# Designing a nanobody against a DUF2796 domain-containing protein: a step-by-step account

The target was a DUF2796 domain-containing protein from *Rudaea* sp., and the binder was a nanobody, a single antibody domain that makes contact mainly through three loops, CDR1 to CDR3. The site posed a mixed chemical problem. At its center lay a nonpolar patch of proline, alanine and valine, which offers little to grip except close packing and exposed backbone. Around it stood several arginines, a lysine and a few acids, which reward a well-placed opposite charge and penalize a misplaced one. A binder had to satisfy both at once. The structures and the effects on binding described here were all computed from models, and no experiment has tested them.

Target sequence: MQHSAFADSARLSCGLRCVLLLLAATLSNSVHAQIQRQHGAHVHGEATLNLALDASQLTLTLEAPGMSFAGFEHAPRDGGERKTLDDTIAALKAPAGWLVLPPAAGCKLDEAKVTPHGFGGTYTAEQGGDAHGAHSDFDAAYRFTCATPAALRALDLRLFERFPSLHKLRINLVLPERQDSVTLVPGDTRVTLSP

Starting binder sequence: QVQLQESGGGLVQTGGSLRLSCKASGRTGGLESMAWSRQAPGKQREFVASIFWDDDATYYSGSVKGRFTVSRDNAKETVYLQMNDLKPEDSAVYYCAADVLYEYPGGYPPEAYWGRGTQVTVSS

The two are predicted to dock like this:
Amino acid sequence: MQHSAFADSARLSCGLRCVLLLLAATLSNSVHAQIQRQHGAHVHGEATLNLALDASQLTLTLEAPGMSFAGFEHAPRDGGERKTLDDTIAALKAPAGWLVLPPAAGCKLDEAKVTPHGFGGTYTAEQGGDAHGAHSDFDAAYRFTCATPAALRALDLRLFERFPSLHKLRINLVLPERQDSVTLVPGDTRVTLSP
Amino acid sequence: QVQLQESGGGLVQTGGSLRLSCKASGRTGGLESMAWSRQAPGKQREFVASIFWDDDATYYSGSVKGRFTVSRDNAKETVYLQMNDLKPEDSAVYYCAADVLYEYPGGYPPEAYWGRGTQVTVSS
Repeated sequence: MQHSAFADSARLSCGLRCVLLLLAATLSNSVHAQIQRQHGAHVHGEATLNLALDASQLTLTLEAPGMSFAGFEHAPRDGGERKTLDDTIAALKAPAGWLVLPPAAGCKLDEAKVTPHGFGGTYTAEQGGDAHGAHSDFDAAYRFTCATPAALRALDLRLFERFPSLHKLRINLVLPERQDSVTLVPGDTRVTLSP
Repeated sequence: QVQLQESGGGLVQTGGSLRLSCKASGRTGGLESMAWSRQAPGKQREFVASIFWDDDATYYSGSVKGRFTVSRDNAKETVYLQMNDLKPEDSAVYYCAADVLYEYPGGYPPEAYWGRGTQVTVSS
């Protein structure tokens, strides 16, 4: 009839230490995961292409990390890096060099807009301090009008050949009767747009 | 590689008819669709008509619908554009284009292929 007070104290003491260790582990995991997600939100070697077709309008937006497309994420340090940056911007401004739309759909480019970020322009100069934590990327937006959008059954992307530092392209599709996500890797080109 | 050769262009009076042909040659096994486009002096190239190889689906620009008919001959790898009720605004260089899918190990993506064009002139 004697429950040892020491046995009860040992069980409670062990239980409390296990709970504290679990709480410390969950807190560490939460902080670690948050830091990793923050650093991984801009993944080197990867990019995201959002593609939407609405009536006759084909819209593409490209979220392009600097490392994936230019091979660096800082202000150009010499003439070689300046040329690489300029060539990257020029290639992105000319989608005909890496995007093949089927002639059957009769698509025309209405607008191509490429905005580099974090490559040392007024953004970096205005900071005046250490730019160590800043990422560099490109935002590109394209709008096409297609004469026969129903004939837009697929398209081809030649981004991996043009940008050797790019190893993975995630494509989000918003089509009249389909929402989907497709991943391309080197060797892949064709994106099917039909249901 | 695919080579496209247009033919059948020429001078015709308003209200007349012409039939254009486009023959595809070379590596045509991945041919998915062919299209006609046209370019008048000082204007951008514009879509005219297209046809798909697998299901014979056809598409037309609004400016030619009901007057032009695109068709093909499987045995000859040839696409035709029958142009009826021609108008002076139909005067242009007409280009044939093809969408071809190749499957290459480590190799490379299809391109849209274009012919050199054939001139159509519609006189009043």

Residues are numbered sequentially along each chain as shown. In the starting model, the binder's Ala35, Ala97, Ala112 and Trp114 packed against the target's Pro103, while Phe47, Ser50, Phe52 and Tyr59 covered its alanine-rich surface. The binder's Asp54 and Asp55 paired with the target's Arg153, Glu32 and Asp99 with Arg190, and Glu111 with Arg158. Each step below altered the best design so far, called the incumbent, and a change was kept only if the prediction improved.

1. The first step was Ser50Arg, in the binder's CDR2. The call for Ser50Arg was that predicted binding was sharply down, so the incumbent stayed. Ser50 had packed on the target's Ala104, and its side chain had hydrogen-bonded to that residue's backbone. Arg50 could not be placed with confidence. A plausible reason is size: a long, charged side chain replaced a small one at a close contact.

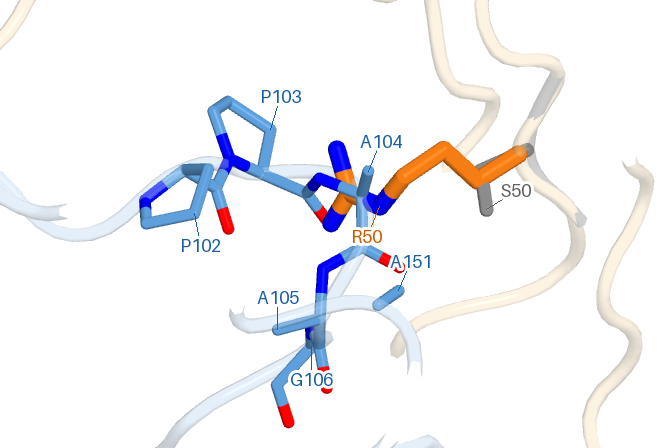
Close-up of Ser50Arg laid onto the earlier design's pose, with the old side chain in gray, the new one in orange and target residues, including Pro103, Ala104 and Ala151, in blue. Only one of the repeated predictions is pictured each time, with dashes for its possible hydrogen bonds; the text follows the consensus of the predictions, so the two can differ.

2. Next came Ala97Ser, at the base of CDR3. Once Ala97Ser was introduced, the binder became a much weaker binder by prediction, and the change was dropped. Ala97 had packed on the target's Pro103, whereas the model gave no reliable placement for Ser97. The added hydroxyl may have suited this nonpolar contact poorly, but the contacts alone do not explain so large a loss from so small a change.

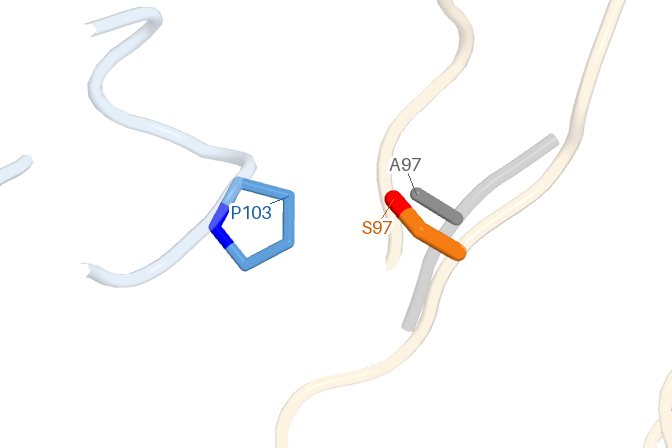
Close-up of Ala97Ser beside the target's Pro103.

3. The third step was Ala112Met, near the end of CDR3. Scoring Ala112Met suggested poorer binding to the target, and the incumbent was retained. Ala112 had packed on the target's Pro103; Met112 packed on both Pro103 and Val100. Elsewhere, the backbone of the binder's Pro110 gained a hydrogen bond to Arg158, and the binder's Asp99 no longer sat close to the like-charged Asp156. All of this looks favorable, so the listed contacts do not explain the predicted loss.

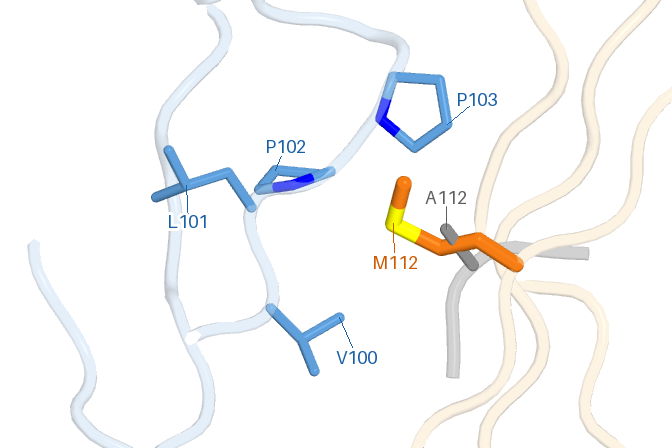
Close-up of Ala112Met with the target's Val100, Leu101, Pro102 and Pro103.

4. Three changes were made together in this step: Ser50Ile and Tyr59Glu in CDR2, and Glu111Asn in CDR3. Their combined effect on target engagement was predicted to be a large reduction relative to the incumbent, which remained in place. Ser50 had bonded to the backbone of the target's Ala104, Tyr59 had packed on Thr148, Ala150 and Ala151, and Glu111 had paired with Arg158. None of the replacements could be placed confidently. The set probably gave up hydrogen bonding, aromatic packing and charge pairing together, but the blame cannot be divided among the three.

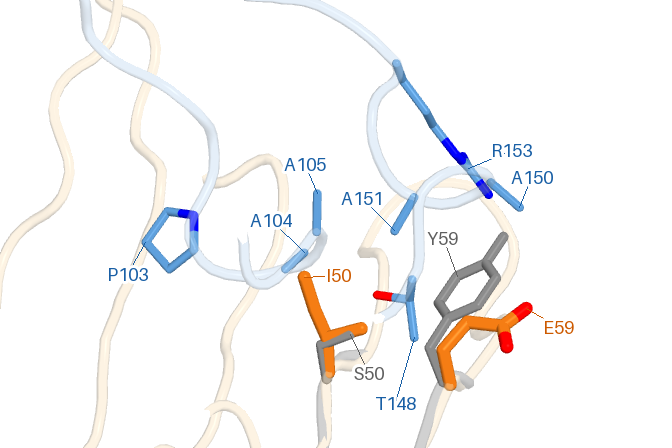
Close-up of Tyr59Glu and Ser50Ile laid onto the earlier design's pose, with target residues including Ala104, Thr148, Ala150 and Ala151.

5. Step 5 was Ala112Asn, back in CDR3. The call for Ala112Asn was that predicted binding was up, and the change was carried forward. Ala112 had only packed on the target's Pro103. Asn112 kept that packing, and its side chain added a hydrogen bond to the backbone of Leu101. The likely benefit was a polar group that could use exposed backbone without giving up the nonpolar contact.

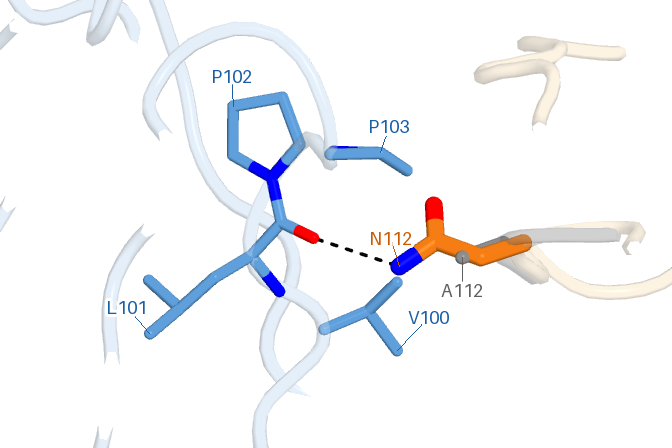
Close-up of Ala112Asn with the target's Val100, Leu101, Pro102 and Pro103.

6. The next step was Pro109Arg, in the same loop. Once Pro109Arg was introduced, the binder became a tighter binder by prediction, and the new incumbent carried both Asn112 and Arg109. Pro109 had packed on the target's Arg158. Arg109 instead formed a salt bridge with Glu161, though it also sat near the like charge of Arg158. In the new model the binder's Glu111 paired with Arg158, and Pro110 exchanged packing on Thr189 for packing on Val100. The new pairing with Glu161 probably outweighed the nearby repulsion.

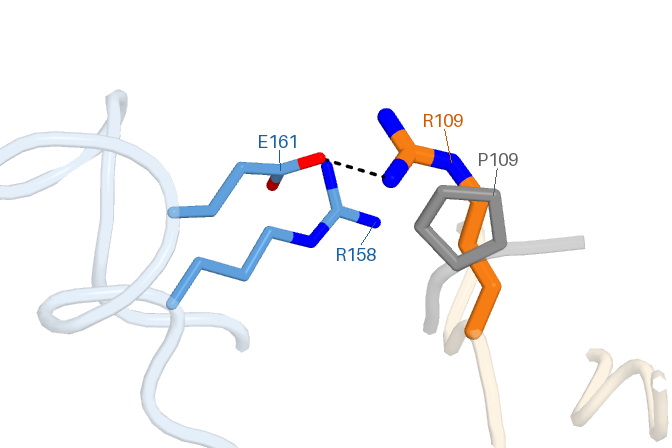
Close-up of Pro109Arg with the target's Arg158 and Glu161.

7. Step 7 was Phe52Val, in CDR2. Scoring Phe52Val suggested much poorer binding to the target, and the incumbent stood. Phe52 had packed on the target's Ala104, Ala151 and Arg153, whereas Val52 made only slight contact with Arg153. The binder's Tyr59 did gain a hydrogen bond to Arg153, but this did not rescue the prediction. The smaller side chain probably left too much of the surface uncovered.

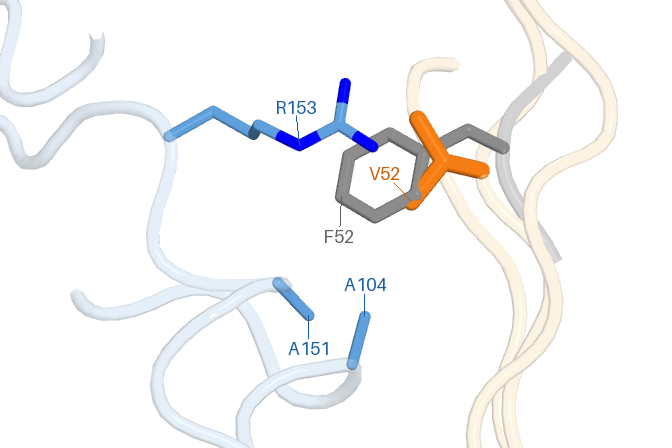
Close-up of Phe52Val with the target's Ala104, Ala151 and Arg153.

8. The same position was then given a different side chain: Phe52Leu. Its effect on target engagement was predicted to be comparable to the incumbent, so Phe52 was kept. Leu52 still packed on the target's Arg153, but no longer on Ala104 or Ala151, and Tyr59 again gained its hydrogen bond to Arg153. Leucine is larger than valine, and its firmer packing on Arg153 may be why it was tolerated.

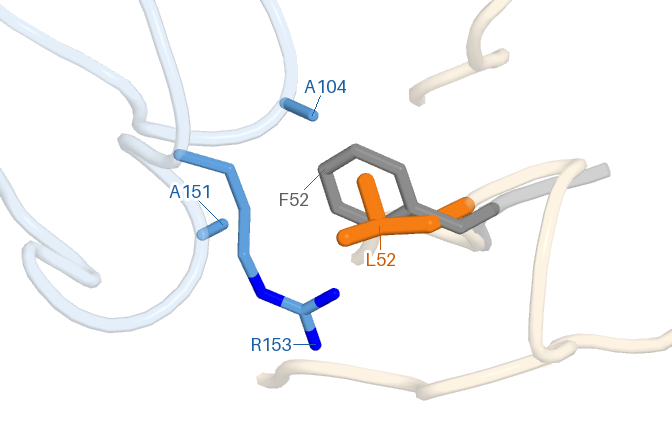
Close-up of Phe52Leu with the target's Ala104, Ala151 and Arg153.

9. Step 9 combined Glu32Gly and Ala35Thr in CDR1 with Leu101Ala in CDR3. The call for this trio was that predicted binding was far down, and none of it was kept. Glu32 had paired with the target's Arg190, Leu101 had packed on that same arginine, and Ala35 had packed on Pro103. The model placed none of the new residues confidently. Losing both a charge and a nonpolar side chain around Arg190 probably hurt, but the separate contributions cannot be told apart.

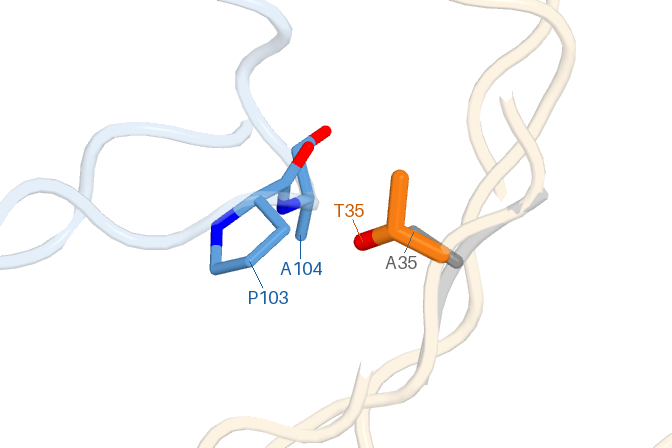
Close-up of Ala35Thr laid onto the earlier design's pose, with the target's Pro103 and Ala104.

10. The next step was Asn112Asp, at a CDR3 position already altered. Once Asn112Asp was introduced, the binder became a weaker binder by prediction, so Asn112 stayed. Asp112 still packed on the target's Pro103, but the hydrogen bond to the backbone of Leu101 was gone. The two side chains are almost the same size, so the loss probably reflects the change from a neutral amide to a negative charge, and the missing bond that came with it.

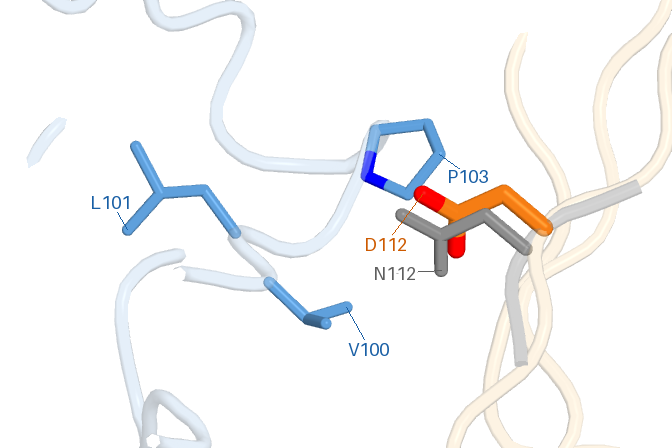
Close-up of Asn112Asp with the target's Val100, Leu101 and Pro103.

11. Step 11 was Asp55Ser, in CDR2. Scoring Asp55Ser suggested much poorer binding to the target, and the incumbent was unchanged. Asp55 had formed a salt bridge with the target's Arg153; Ser55 kept only a hydrogen bond to it. The contact survived but the opposite charge did not, which suggests that a neutral polar group is a poor substitute here.

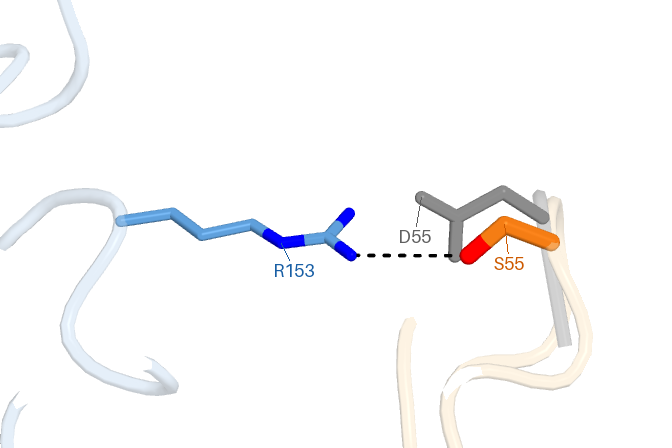
Close-up of Asp55Ser with the target's Arg153.

12. Attention then moved to CDR1 with Glu32Val. Its effect on target engagement was predicted to be a reduction relative to the incumbent, and Glu32 was retained. Glu32 had formed a salt bridge with the target's Arg190, while Val32 made no steady contact with the target at all. The simplest inference is that a nonpolar side chain could not replace the lost charge pairing.

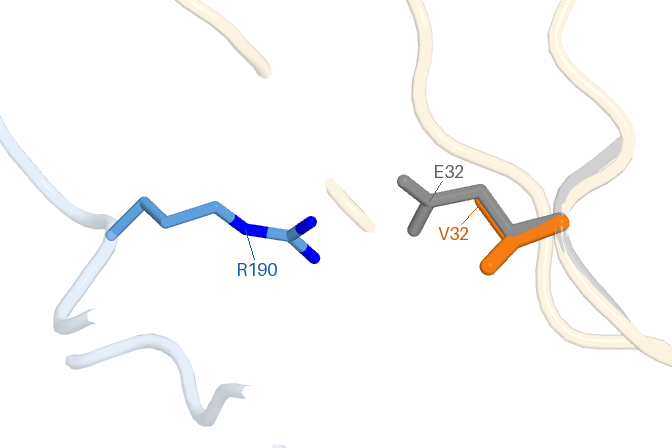
Close-up of Glu32Val with the target's Arg190.

13. Step 13 was Asp55Tyr, a second test of that CDR2 position. The call for Asp55Tyr was that predicted binding was well down, and Asp55 remained. The salt bridge from Asp55 to the target's Arg153 was replaced by a tyrosine that the model could not place confidently. As with serine, the negative charge was gone, and the aromatic ring did not appear to make up for it.

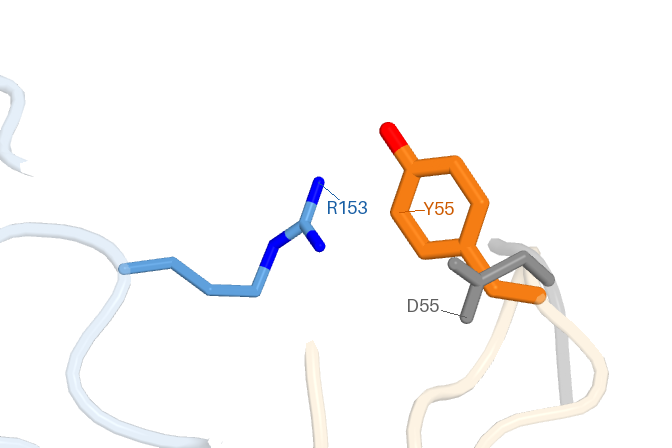
Close-up of Asp55Tyr with the target's Arg153.

14. This step made three changes in CDR3: Asp99Glu, Tyr108Phe and Pro110Ser. Once they were introduced together, the binder became a tighter binder by prediction, and all three were carried forward. Asp99 had packed on the target's Pro102; Glu99 kept that contact and formed a salt bridge with Arg190, while the binder's Glu32 lost its own. Tyr108 had made only slight contact with Gly187 and Thr189, whereas Phe108 hydrogen-bonded to Thr189 through its backbone. Pro110 had packed on Val100 and Asp156, with a backbone hydrogen bond to Arg158. Ser110 gave up the packing, kept that bond, and bonded to Asp156 through both backbone and side chain. Added polar contacts probably helped, but the gain belongs to the set, not to any one change.

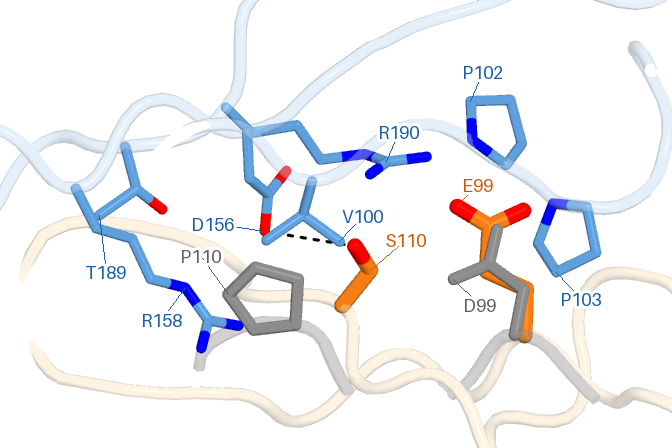
Close-up of Pro110Ser and Asp99Glu with target residues including Pro102, Asp156, Arg158 and Arg190.

15. Step 15 was Phe52Tyr, in CDR2. Scoring Phe52Tyr suggested essentially unchanged binding to the target, so Phe52 was kept. Tyr52 preserved the packing on the target's Ala104, Ala151 and Arg153, and its side chain added a hydrogen bond to the backbone of Ala151. The extra bond brought no predicted gain, and the contacts do not show why.

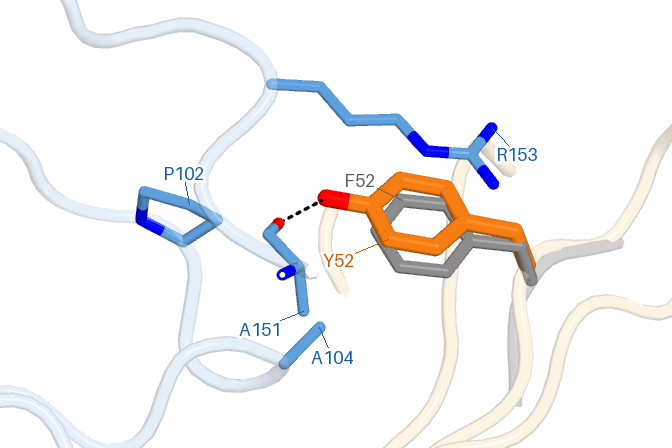
Close-up of Phe52Tyr with the target's Pro102, Ala104, Ala151 and Arg153.

16. Step 16 was Phe108Asp, in CDR3. Its effect on target engagement was predicted to be comparable to the incumbent, and Phe108 stayed. Phe108 had hydrogen-bonded to the target's Thr189 through its backbone; Asp108 made only slight contact with Thr189 and Arg190. An acid near Arg190 might have offset the lost bond, but the contacts do not settle the point.

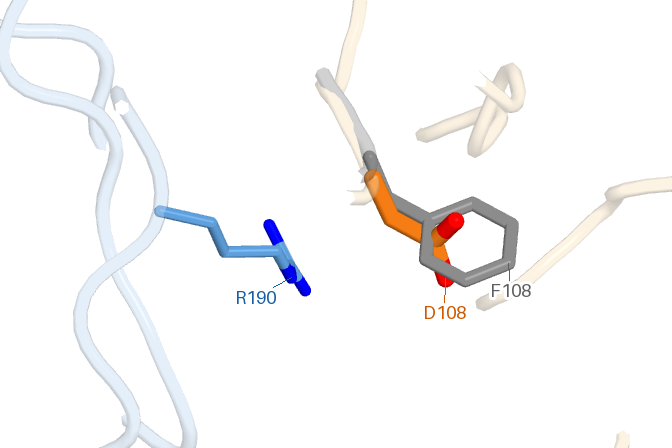
Close-up of Phe108Asp with the target's Arg190.

The best design overall was therefore the one from step 14, carrying Asp99Glu, Tyr108Phe, Pro109Arg, Pro110Ser and Ala112Asn. It was predicted to bind far better than the starting design, and its modeled interface was a confident one.

Final binder sequence: QVQLQESGGGLVQTGGSLRLSCKASGRTGGLESMAWSRQAPGKQREFVASIFWDDDATYYSGSVKGRFTVSRDNAKETVYLQMNDLKPEDSAVYYCAAEVLYEYPGGFRSENYWGRGTQVTVSS

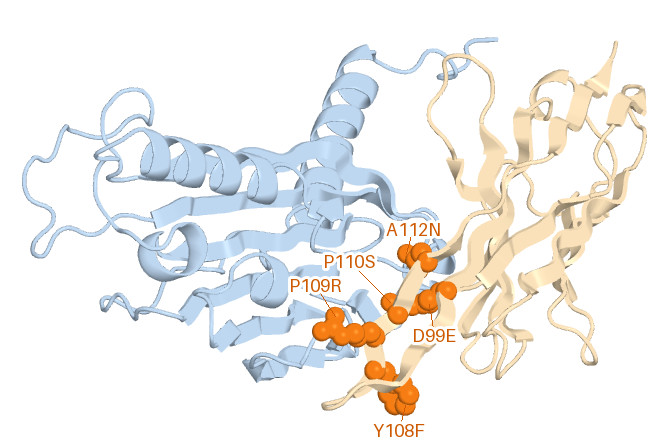
The whole final complex, with the target in pale blue, the binder in pale orange and the side chains that differ from the start shown as orange spheres.

**What this target wants from a binder**

The predictions favor a compact nonpolar core ringed by matched charges. Around the target's Pro103, they favor keeping alanine at position 97, where even serine was predicted to be costly. Position 112 favors asparagine, which packs on Pro103 and reaches the backbone of Leu101; alanine, methionine and aspartate were all predicted to be worse there.

Over the target's Ala104, a small side chain that can hydrogen-bond suits position 50. Arginine fared badly there, and isoleucine did so only as part of a group. Position 52 needs a sizeable nonpolar or aromatic side chain: phenylalanine, leucine and tyrosine were predicted to be about equal, while valine fell well short. Tyr59 also covers this surface, but its replacement was never tested alone.

Charge matters most clearly at position 55, where aspartate faces the target's Arg153 and neither serine nor tyrosine was an adequate substitute. Arg190 appears to want an acidic partner. Glu32 filled that role when its loss was predicted to hurt, and Glu99 filled it in the final model. An arginine at position 109 can reach the target's Glu161, and Glu111 is best kept opposite Arg158, although its removal was tested only in combination.

Serine at position 110 looks useful for bonding to Asp156, but it arrived together with Glu99 and Phe108, so its own share is unknown. Position 108 seems more permissive, since phenylalanine and aspartate were predicted to be about equal. The changes to avoid are those that put bulk or charge into the tight alanine and proline contacts, or that remove an acid facing one of the target's arginines.